Q: We have a target, the phenol hydroxylase P2 protein from bacteria, and a nanobody to improve against it. What are the two sequences?

A: Both are below, with residues numbered sequentially along each chain.

Target, phenol hydroxylase P2 protein: MSNVFIAFQANEESRSVVEAILADNPNAVATESPGMVKIDAPGHLTINRRSIEDRIGMKFDLQQIHINLITLSGYIDEDDEQFTLSWKH

Starting nanobody: QVQLVESGGGPVEAGGSLRLSCAASGRRLRTYTIAWFRQAPGKEREFLSVLRLVNDKTSIADSVKGRFTMSRDPAKITVYLQMNGLKPEDTAVYYCAATNFVSEDVDEILGGPFDWGQGTQVTVSS

The predicted pose of the binder on its target:
């Protein structure tokens, strides 16, 4: 119903994160603008550490997504394996 | 889940300044939204400002814009409300509040549940 979103600084580090998100969230839509990529999803969006690791071929600390994080919208639930955005209620 | 402790309230003369502090503690706070509210006797609680810890972006209520500013200590999760040009009508209990909800739209933030501090009294004499 309502979208959640997350926006990253567009660079080589964030590109693999964005690709993993789009692969794991088939209803998500990426919008690019200069220096930024914004990913919107209806109601829910999940970022999986394992999916990022599979794409880059090395270990990834999920907390590293905060380095390039510009902004987001939604309720945040995260642990070492997943970062999840969901809409209120 | 999140503990908040306000401090810095007290009596102040009209035209004066105070800086309120909110010490926040809890797990995984780095993406929380911290807000200041106040409640004067006999009135409903009034939104003053928010700070989004994810990107340090703030929004401030029109009624206090130009007089109040919100900031934080980058080394700690301590959030400040700097209040200048205080007036008797600023007399209220000031509350710090926190939510793990983030939005660029203040109205969406205000609609969600908050964890609240105990409040600190500000009394502005004329």
């Amino acid at each position: 119903m309502s979208n959640v979103f997350i926006a990253f600084q567009a660079n080589e580090e964030s590109r693999s994160v964005v690709e993993a998100i789009l692969a794991d969230n088939p209803n998500a839509v990426a919008t690019e603008s200069p220096g930024m990529v914004k990913i919107d999803a209806p109601g829910h969006l999940t970022i999986n550490r394992r999916s990022i690791e599979d794409r880059i071929g090395m270990k990834f600390d999920l907390q590293q997504i905060h380095i390039n994080l510009i902004t987001l919208s939604g309720y945040i639930d995260e642990d070492d394996e997943q970062f999840t955005l969901s809409w209120k209620h | 889940q999140v503990q908040l402790v306000e401090s810095g309230g007290g009596p102040v003369e009209a035209g004066g300044s105070l800086r309120l502090s909110c010490a926040a503690s809890g797990r995984r706070l780095r993406t929380y939204t911290i807000a200041w509210f106040r409640q004067a006797p006999g009135k409903e609680r009034e939104f003053l400002s928010v700070l989004r810890l994810v990107n340090d972006k703030t929004s401030i209520a029109d009624s206090v814009k130009g007089r109040f500013t919100m900031s934080r200590d980058p080394a700690k999760i301590t959030v400040y409300l700097q209040m200048n040009g205080l007036k008797p009508e600023d007399t209220a209990v000031y509350y710090c509040a926190a939510t793990n909800f983030v939005s660029e739209d203040v109205d969406e933030i205000l609609g969600g549940p908050f964890d609240w501090g105990q409040g600190t009294q500000v009394t502005v004499s004329s």

Q: Where does the starting nanobody sit?

A: Mostly along the target strand from Ile70 to Glu78, with Leu69 and Trp87 in nearby loops. In CDR3, the binder's Asn100 and Val102 form backbone hydrogen bonds with the target's Ile76 and Gly74, while Phe101 packs around Tyr75 and Trp87. In CDR2, Val54 packs against Leu69 and Asn55 hydrogen-bonds to Ile70 and Thr71. In CDR1, Arg28 reaches the acidic stretch Glu78, Asp79 and Asp80, and Thr31 packs on Ile76. The structures are computer predictions, and so are the outcomes, which are judged from the modelled interface; nothing here is measured.

Q: Start with R30D/P113L, which puts an acid in CDR1 and a leucine late in CDR3. What happens?

A: Predicted affinity hardly moves, so the starting nanobody remains the template. Arg30 only grazes the target's Gln63 and His66, and Asp30 still touches His66 lightly. At 113, proline and leucine alike make only slight contact with Tyr75. Neither position seems to contribute much here, which may be why even a reversed charge goes unnoticed.

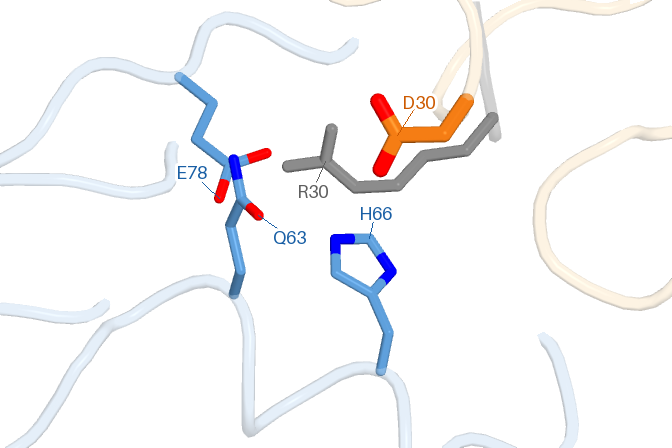
R30D in CDR1, near the target's Gln63, His66 and Glu78, with the old side chain gray, the new one orange and target residues blue. Dashes in these pictures mark polar contacts in a single prediction; only those that persist from model to model count as bonds in the text.

Q: And R30N/G111I, with a smaller polar residue in CDR1 and a bulky aliphatic one in CDR3?

A: No real change in predicted affinity, and the template stands. Asn30 gains a hydrogen bond to the target's Gln63, and the backbone of the binder's Gly112 gains one to Tyr75. Ile111 loses the faint contact Gly111 had with Lys88. The contacts don't show why two extra hydrogen bonds bring no gain.

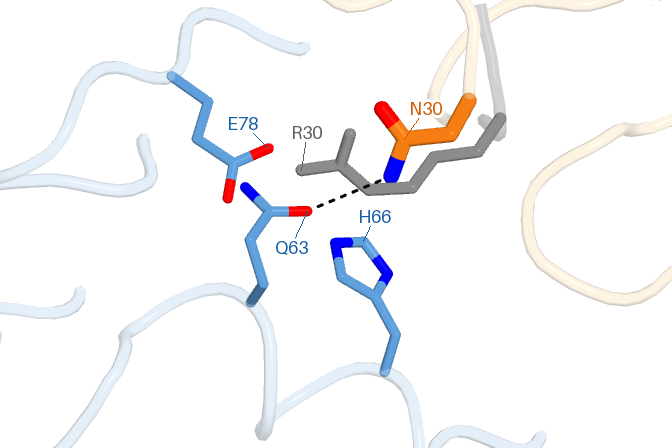
R30N in CDR1, shown with the target's Gln63, His66 and Glu78.

Q: Next, N100F/E104S, both in CDR3. How does that variant fare?

A: Predicted affinity falls sharply, and the template is kept. Asn100 had hydrogen-bonded to the backbone of the target's Ile76 through both its backbone and its side chain, while Glu104 lightly touched Phe5 and Thr71. The variant has no reliable predicted pose, so its new contacts can't be read. Phenylalanine can't replace the polar side chain's hydrogen bond, a plausible part of the loss, but the two substitutions are not separated.

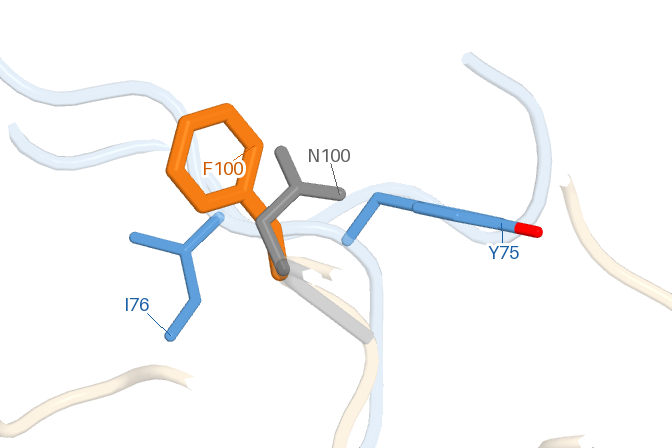
N100F in CDR3, beside the target's Tyr75 and Ile76.

Q: What does R30N/E104I do, with asparagine at 30 again but isoleucine at 104?

A: It brings a steep drop in predicted affinity, so the template is unchanged. Again the model settles on no dependable pose. R30N was harmless alongside G111I, so suspicion falls on E104I, which swaps a charged side chain for a greasy one near Thr71. That remains an inference, since E104I is not tried alone.

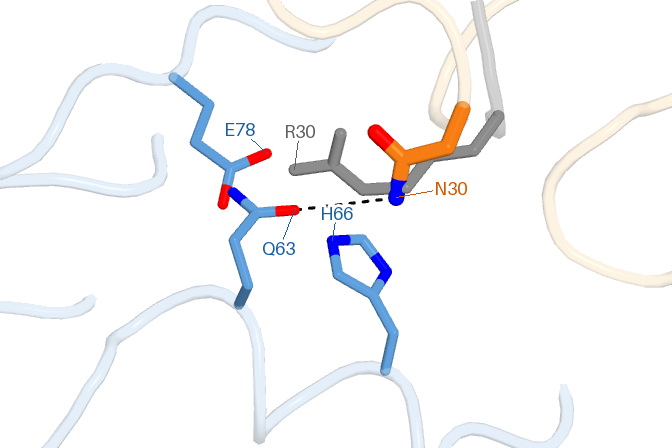
R30N in CDR1, with the target's Gln63, His66 and Glu78 drawn.

Q: Consider T99E/F101P, at the start of CDR3.

A: Predicted affinity collapses here too, and the template stays. Phe101 had packed on the target's Gly74, Tyr75, Trp87 and Lys88, whereas Thr99 only brushed Tyr75. With no trustworthy pose for the variant, the cause has to be inferred: proline lacks the aromatic ring that filled this patch. The added acid at 99 could also contribute.

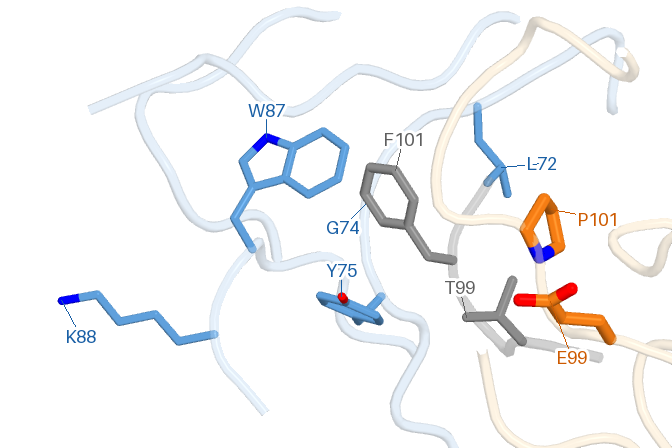
T99E and F101P in CDR3, near the target's Leu72, Gly74, Tyr75, Trp87 and Lys88.

Q: How about T31V/G111V, one substitution in CDR1 and one in CDR3?

A: Predicted affinity is essentially flat, and the template carries on. Val31 packs on the target's Ile76 just as Thr31 did, probably because the two side chains are close in size. Val111 trades a light touch on Lys88 for one on Tyr75, and the backbone of Gly112 picks up a hydrogen bond to Tyr75.

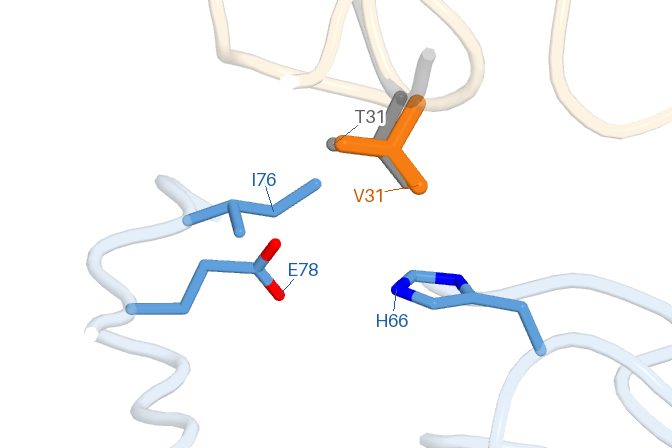
T31V in CDR1, shown with the target's His66, Ile76 and Glu78.

Q: Then R30T/N100Y, which returns to position 100 with a tyrosine?

A: It scarcely alters predicted affinity, leaving the template as it was. Tyr100 keeps the backbone pairing with the target's Ile76, gives up the side-chain hydrogen bond to that residue's backbone, and packs on Tyr75 instead. The aromatic contact may offset the lost bond. Thr30 still grazes Gln63.

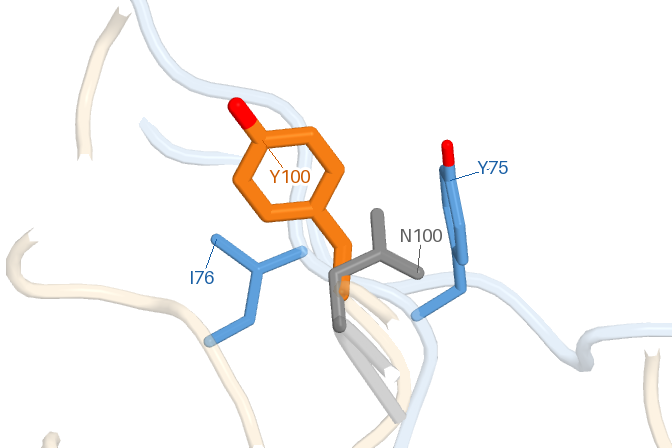
N100Y in CDR3, beside the target's Tyr75 and Ile76.

Q: R28G strips a whole side chain from CDR1. What does that do?

A: Surprisingly little: predicted affinity stays about level, and the template keeps its arginine. Arg28 had a salt bridge with the target's Asp80, a hydrogen bond to the backbone of Glu78, and packing on Glu78 and Asp79. Gly28 makes no steady contact. One possible reading is that a charged pair gains little if it must give up water to form.

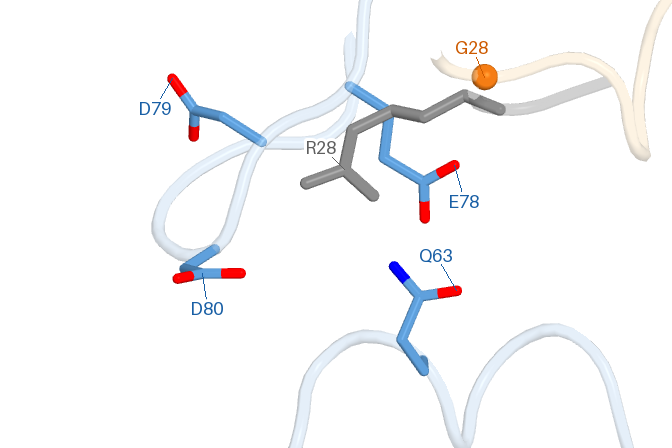
R28G in CDR1, with the target's Gln63, Glu78, Asp79 and Asp80.

Q: What about N100D/V102I, two modest-looking changes in CDR3?

A: Predicted affinity drops heavily, so neither is carried forward. Asn100 had bonded to the target's Ile76, and Val102 had packed on Leu72 while its backbone bonded to Ser73 and Gly74. The variant yields no pose firm enough to read. Asp100 adds a negative charge and Ile102 adds bulk, either of which could disturb this stretch, and the pair can't be untangled.

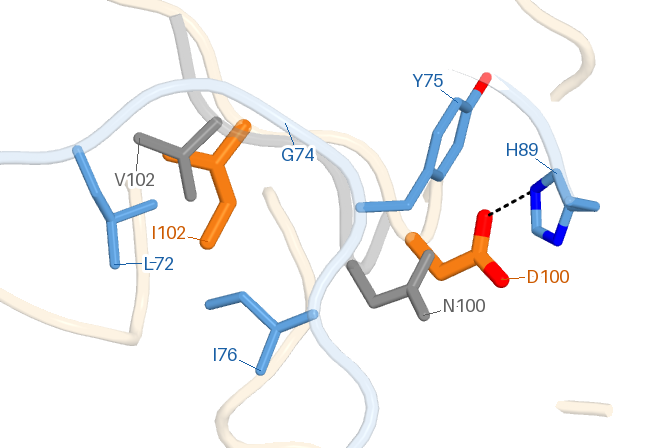
N100D and V102I in CDR3, near the target's Leu72, Gly74, Tyr75, Ile76 and His89.

Q: D56N/G112A removes a charge in CDR2 and adds a methyl group in CDR3. How does it compare?

A: Predicted affinity rises, and this variant becomes the template. Ala112 now packs on the target's Tyr75, where Gly112 had only light contact with Tyr75 and Lys88, and the neighbouring Pro113 packs there too. A small nonpolar side chain suits an aromatic surface. Position 56 has no steady contact before or after, but since the two came together, its share is unknown.

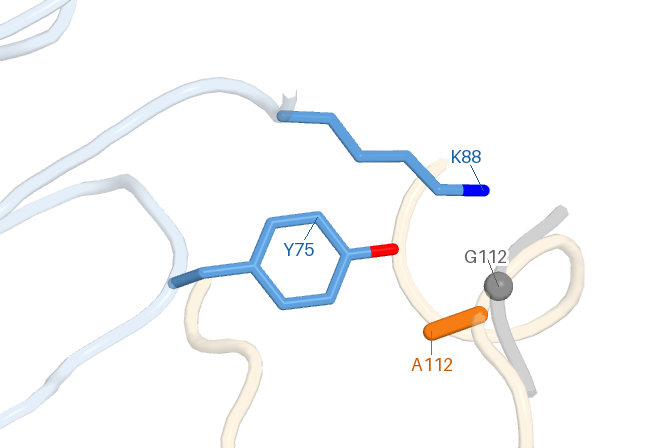
G112A in CDR3, with the target's Tyr75 and Lys88.

Q: On that template, P113I swaps one nonpolar residue for another. The result?

A: There is no meaningful shift in predicted affinity, so Pro113 stays. Ile113 touches the target's Tyr75 only lightly, and Ala112 loses its packing there. In exchange, the binder's Glu104 packs on Thr71. These gains and losses may roughly cancel.

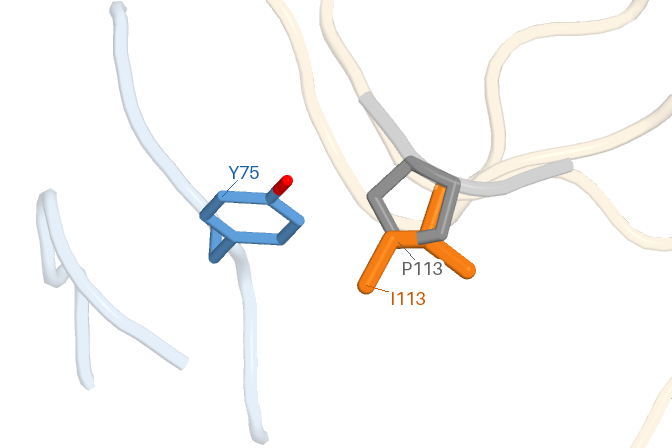
P113I in CDR3, beside the target's Tyr75.

Q: R28K/E108R keeps a positive charge in CDR1 and reverses the charge at 108 in CDR3. What follows?

A: Predicted affinity holds steady, and the template is retained. Lys28 still packs on the target's Glu78 and hydrogen-bonds to its backbone, but loses the salt bridge with Asp80 and the packing on Asp79. Arg108 packs on Trp87, as Glu108 did. Charge at 108 therefore appears to matter little.

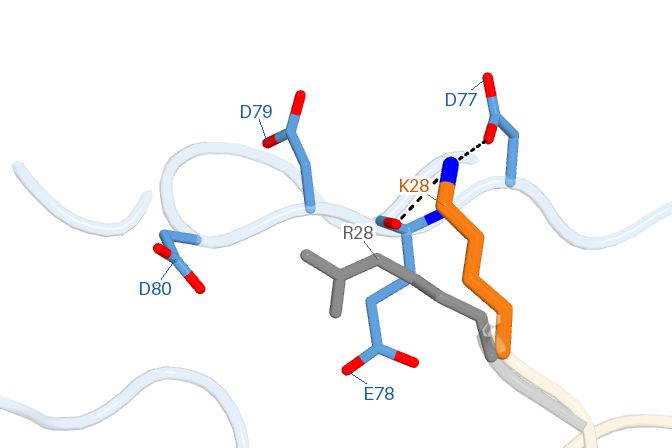
R28K in CDR1, near the target's Asp77, Glu78, Asp79 and Asp80.

Q: Now L53M/E108D, with a like-for-like change in CDR2 and a shorter acid in CDR3?

A: The prediction is again level, and nothing is carried forward. Residue 53 makes no steady contact with the target as leucine or methionine. Asp108 only skims Trp87, where Glu108 packed, as its shorter side chain might suggest. Losing that packing has no visible cost.

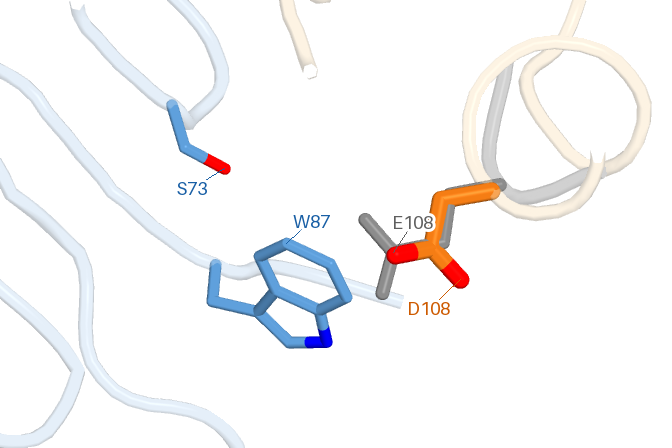
E108D in CDR3, with the target's Ser73 and Trp87.

Q: P113Y puts a large aromatic residue at 113. Does that change matters?

A: Not noticeably: predicted affinity is about the same, and the template keeps proline. Pro113 had packed on the target's Tyr75. Tyr113 packs on His89 instead, while its backbone hydrogen-bonds to Tyr75. One set of contacts seems to stand in for the other.

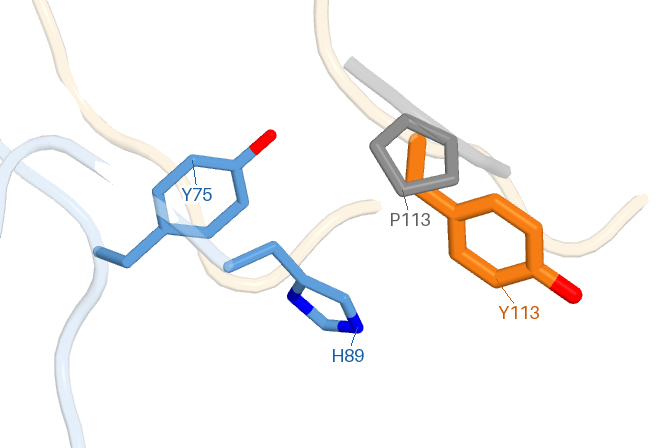
P113Y in CDR3, near the target's Tyr75 and His89.

Q: What of R30K/E104L, which keeps the charge at 30 but removes it at 104?

A: Predicted affinity falls sharply, and both substitutions are dropped. Arg30 had packed on the target's Gln63, and Lys30 makes no steady contact. Leu104 also loses the light touch Glu104 had on Thr71. Those losses look too small to explain the drop. A nonpolar side chain may simply suit position 104 poorly, but the pairing leaves that open.

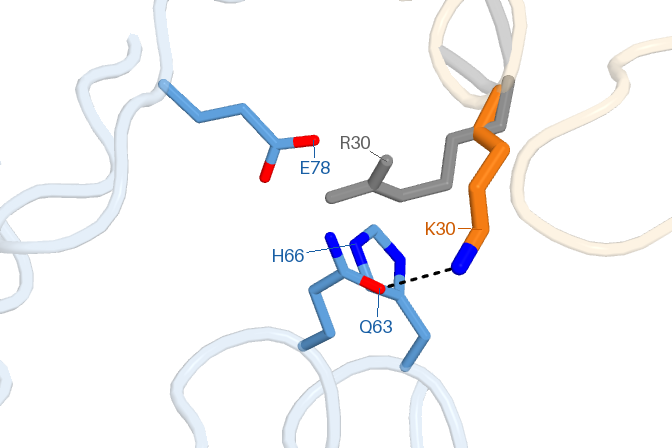
R30K in CDR1, shown with the target's Gln63, His66 and Glu78.

Q: L29P places a proline in CDR1, at a residue that doesn't touch the target. What is the effect?

A: Predicted affinity rises, and the template now carries Pro29. The residue itself still makes no steady contact, but its neighbours change roles. Tyr32 now packs on the target's Ile76 and Glu78 and hydrogen-bonds to Glu78. Arg28 gives up its packing on Glu78 and its salt bridge with Asp80, and Thr31 leaves Ile76. Proline restricts the backbone, so it probably acts by reshaping the loop.

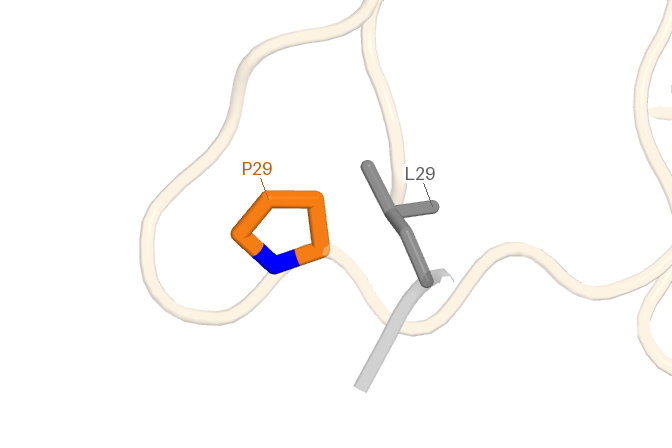
L29P in CDR1, with the old binder laid onto the new pose and no target residue close enough to be drawn.

Q: P29L/N56G puts leucine back at 29 and tries glycine in CDR2. How does it score?

A: Predicted affinity falls, though less steeply than in the worst variants, and the template keeps Pro29 and Asn56. The contacts of Tyr32 with the target's Ile76 and Glu78 disappear, while Arg28 and Thr31 regain their earlier ones. This mirrors L29P, which raised the prediction on its own, so the return of leucine is a likely cause. Any part played by Gly56, which touches nothing, is unresolved.

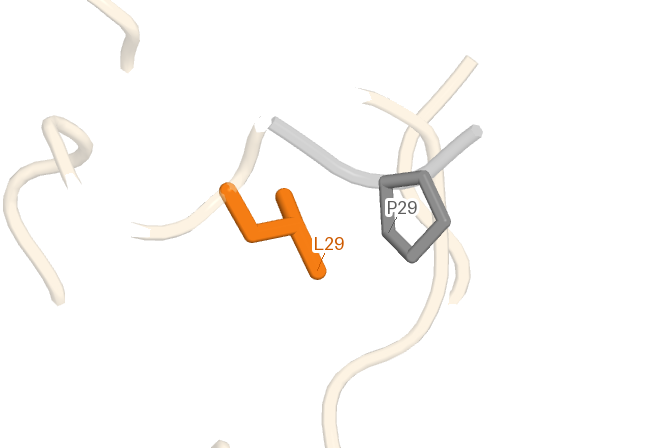
P29L in CDR1, with the old binder laid onto the new pose and no target residue close enough to be drawn.

Q: V102A/S103Y shrinks one CDR3 side chain and enlarges the next. What is the outcome?

A: A severe fall in predicted affinity; the template is untouched. Ala102 keeps the backbone pairing with the target's Gly74 but loses Val102's packing on Leu72, as its smaller side chain would suggest. Tyr103 gains packing on Trp87, and Arg30 and Tyr32 move onto His66. Against that, Asn55 loses its bond to Ile70, Glu104 its bond to Thr71, and Ala112 its packing on Tyr75. Which substitution is responsible can't be said.

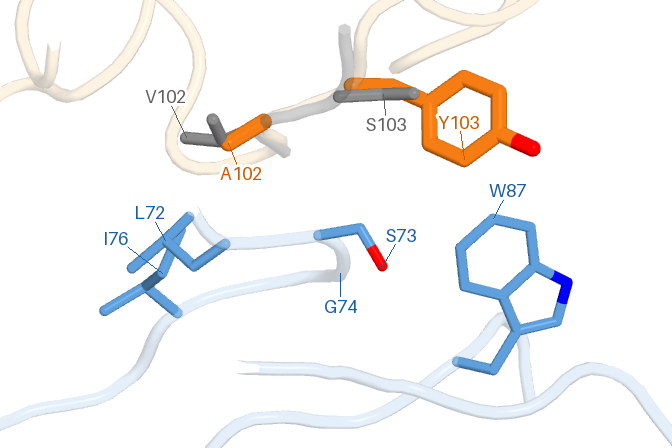
V102A and S103Y in CDR3, near the target's Leu72, Ser73, Gly74, Ile76 and Trp87.

Q: And V102W, the opposite change in size, made alone?

A: Predicted affinity again falls steeply, and Val102 stays. Trp102 keeps the backbone pairing with the target's Gly74 and packs on more residues: Thr71, Leu72 and Ile76. But Tyr32 loses its contacts with Ile76 and Glu78, while Thr31 returns to Ile76 and Arg27 forms a salt bridge with Asp77. The likely reason is bulk, with the large ring displacing CDR1.

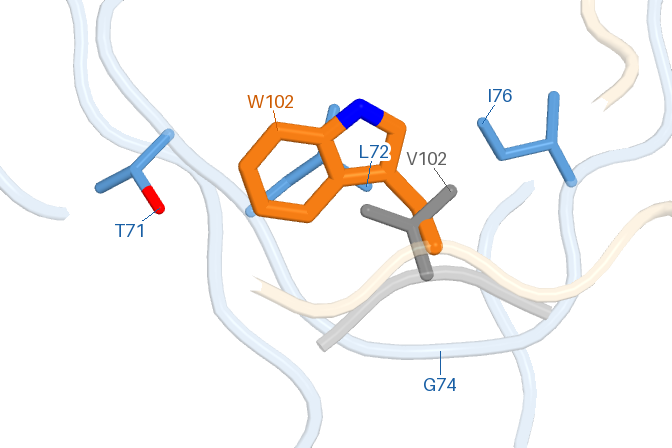
V102W in CDR3, with the target's Thr71, Leu72, Gly74 and Ile76.

Q: Which design comes out best overall?

A: The one carrying L29P, D56N and G112A. Its predicted affinity is far above the starting nanobody's, though its modelled interface earns only moderate confidence.

Best design: QVQLVESGGGPVEAGGSLRLSCAASGRRPRTYTIAWFRQAPGKEREFLSVLRLVNNKTSIADSVKGRFTMSRDPAKITVYLQMNGLKPEDTAVYYCAATNFVSEDVDEILGAPFDWGQGTQVTVSS

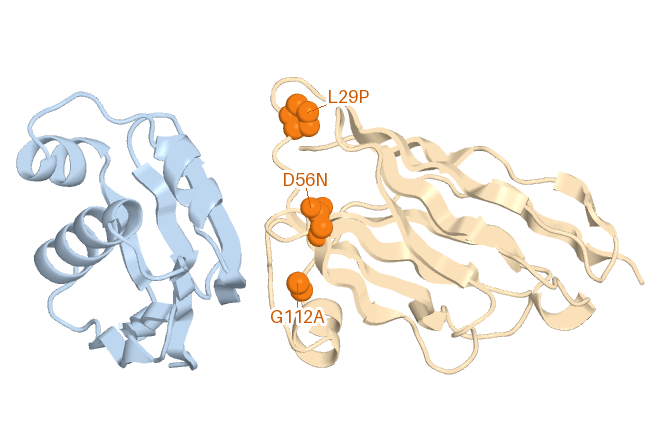
The whole final complex, with the target pale blue, the binder pale orange, and the side chains that differ from the start as orange spheres.

Q: What, then, does this target want from a binder?

A: The predictions favor a CDR3 that pairs with the target strand through the backbones of residues 100 and 102. Position 102 wants valine: tryptophan alone is costly, and the variants with alanine or isoleucine also fall, though each has a partner. At 100, asparagine works and tyrosine is tolerated, while the variants with phenylalanine or aspartate fail, again in pairs. Phe101 supplies an aromatic surface for Tyr75 and Trp87, and the one variant that replaces it, with proline, fails. Keeping glutamate at 104, where it bonds to Thr71 in the final model, looks prudent, since serine, isoleucine and leucine all appear in failing pairs.

Small nonpolar contact with Tyr75 is favored at 112, though alanine's benefit there is not separated from D56N. In CDR1, proline at 29 is favored because it goes with Tyr32 reaching Ile76 and Glu78. In the final model Arg30 also forms a salt bridge with Glu78, but no substitution at 30 is tried once Pro29 is in place. In CDR2, Val54 packs on Leu69 and Asn55 bonds to Ile70; neither is varied, so their importance is untested.

Positions 28, 31, 53, 108, 111 and 113 tolerate the changes tried, so they offer room for other needs but little predicted gain. The main things to avoid are altering the size of residue 102, giving up the aromatic ring at 101, and counting contacts as if each were worth the same: losing Arg28's salt bridge costs almost nothing, while Trp102 touches more of the target and still does far worse.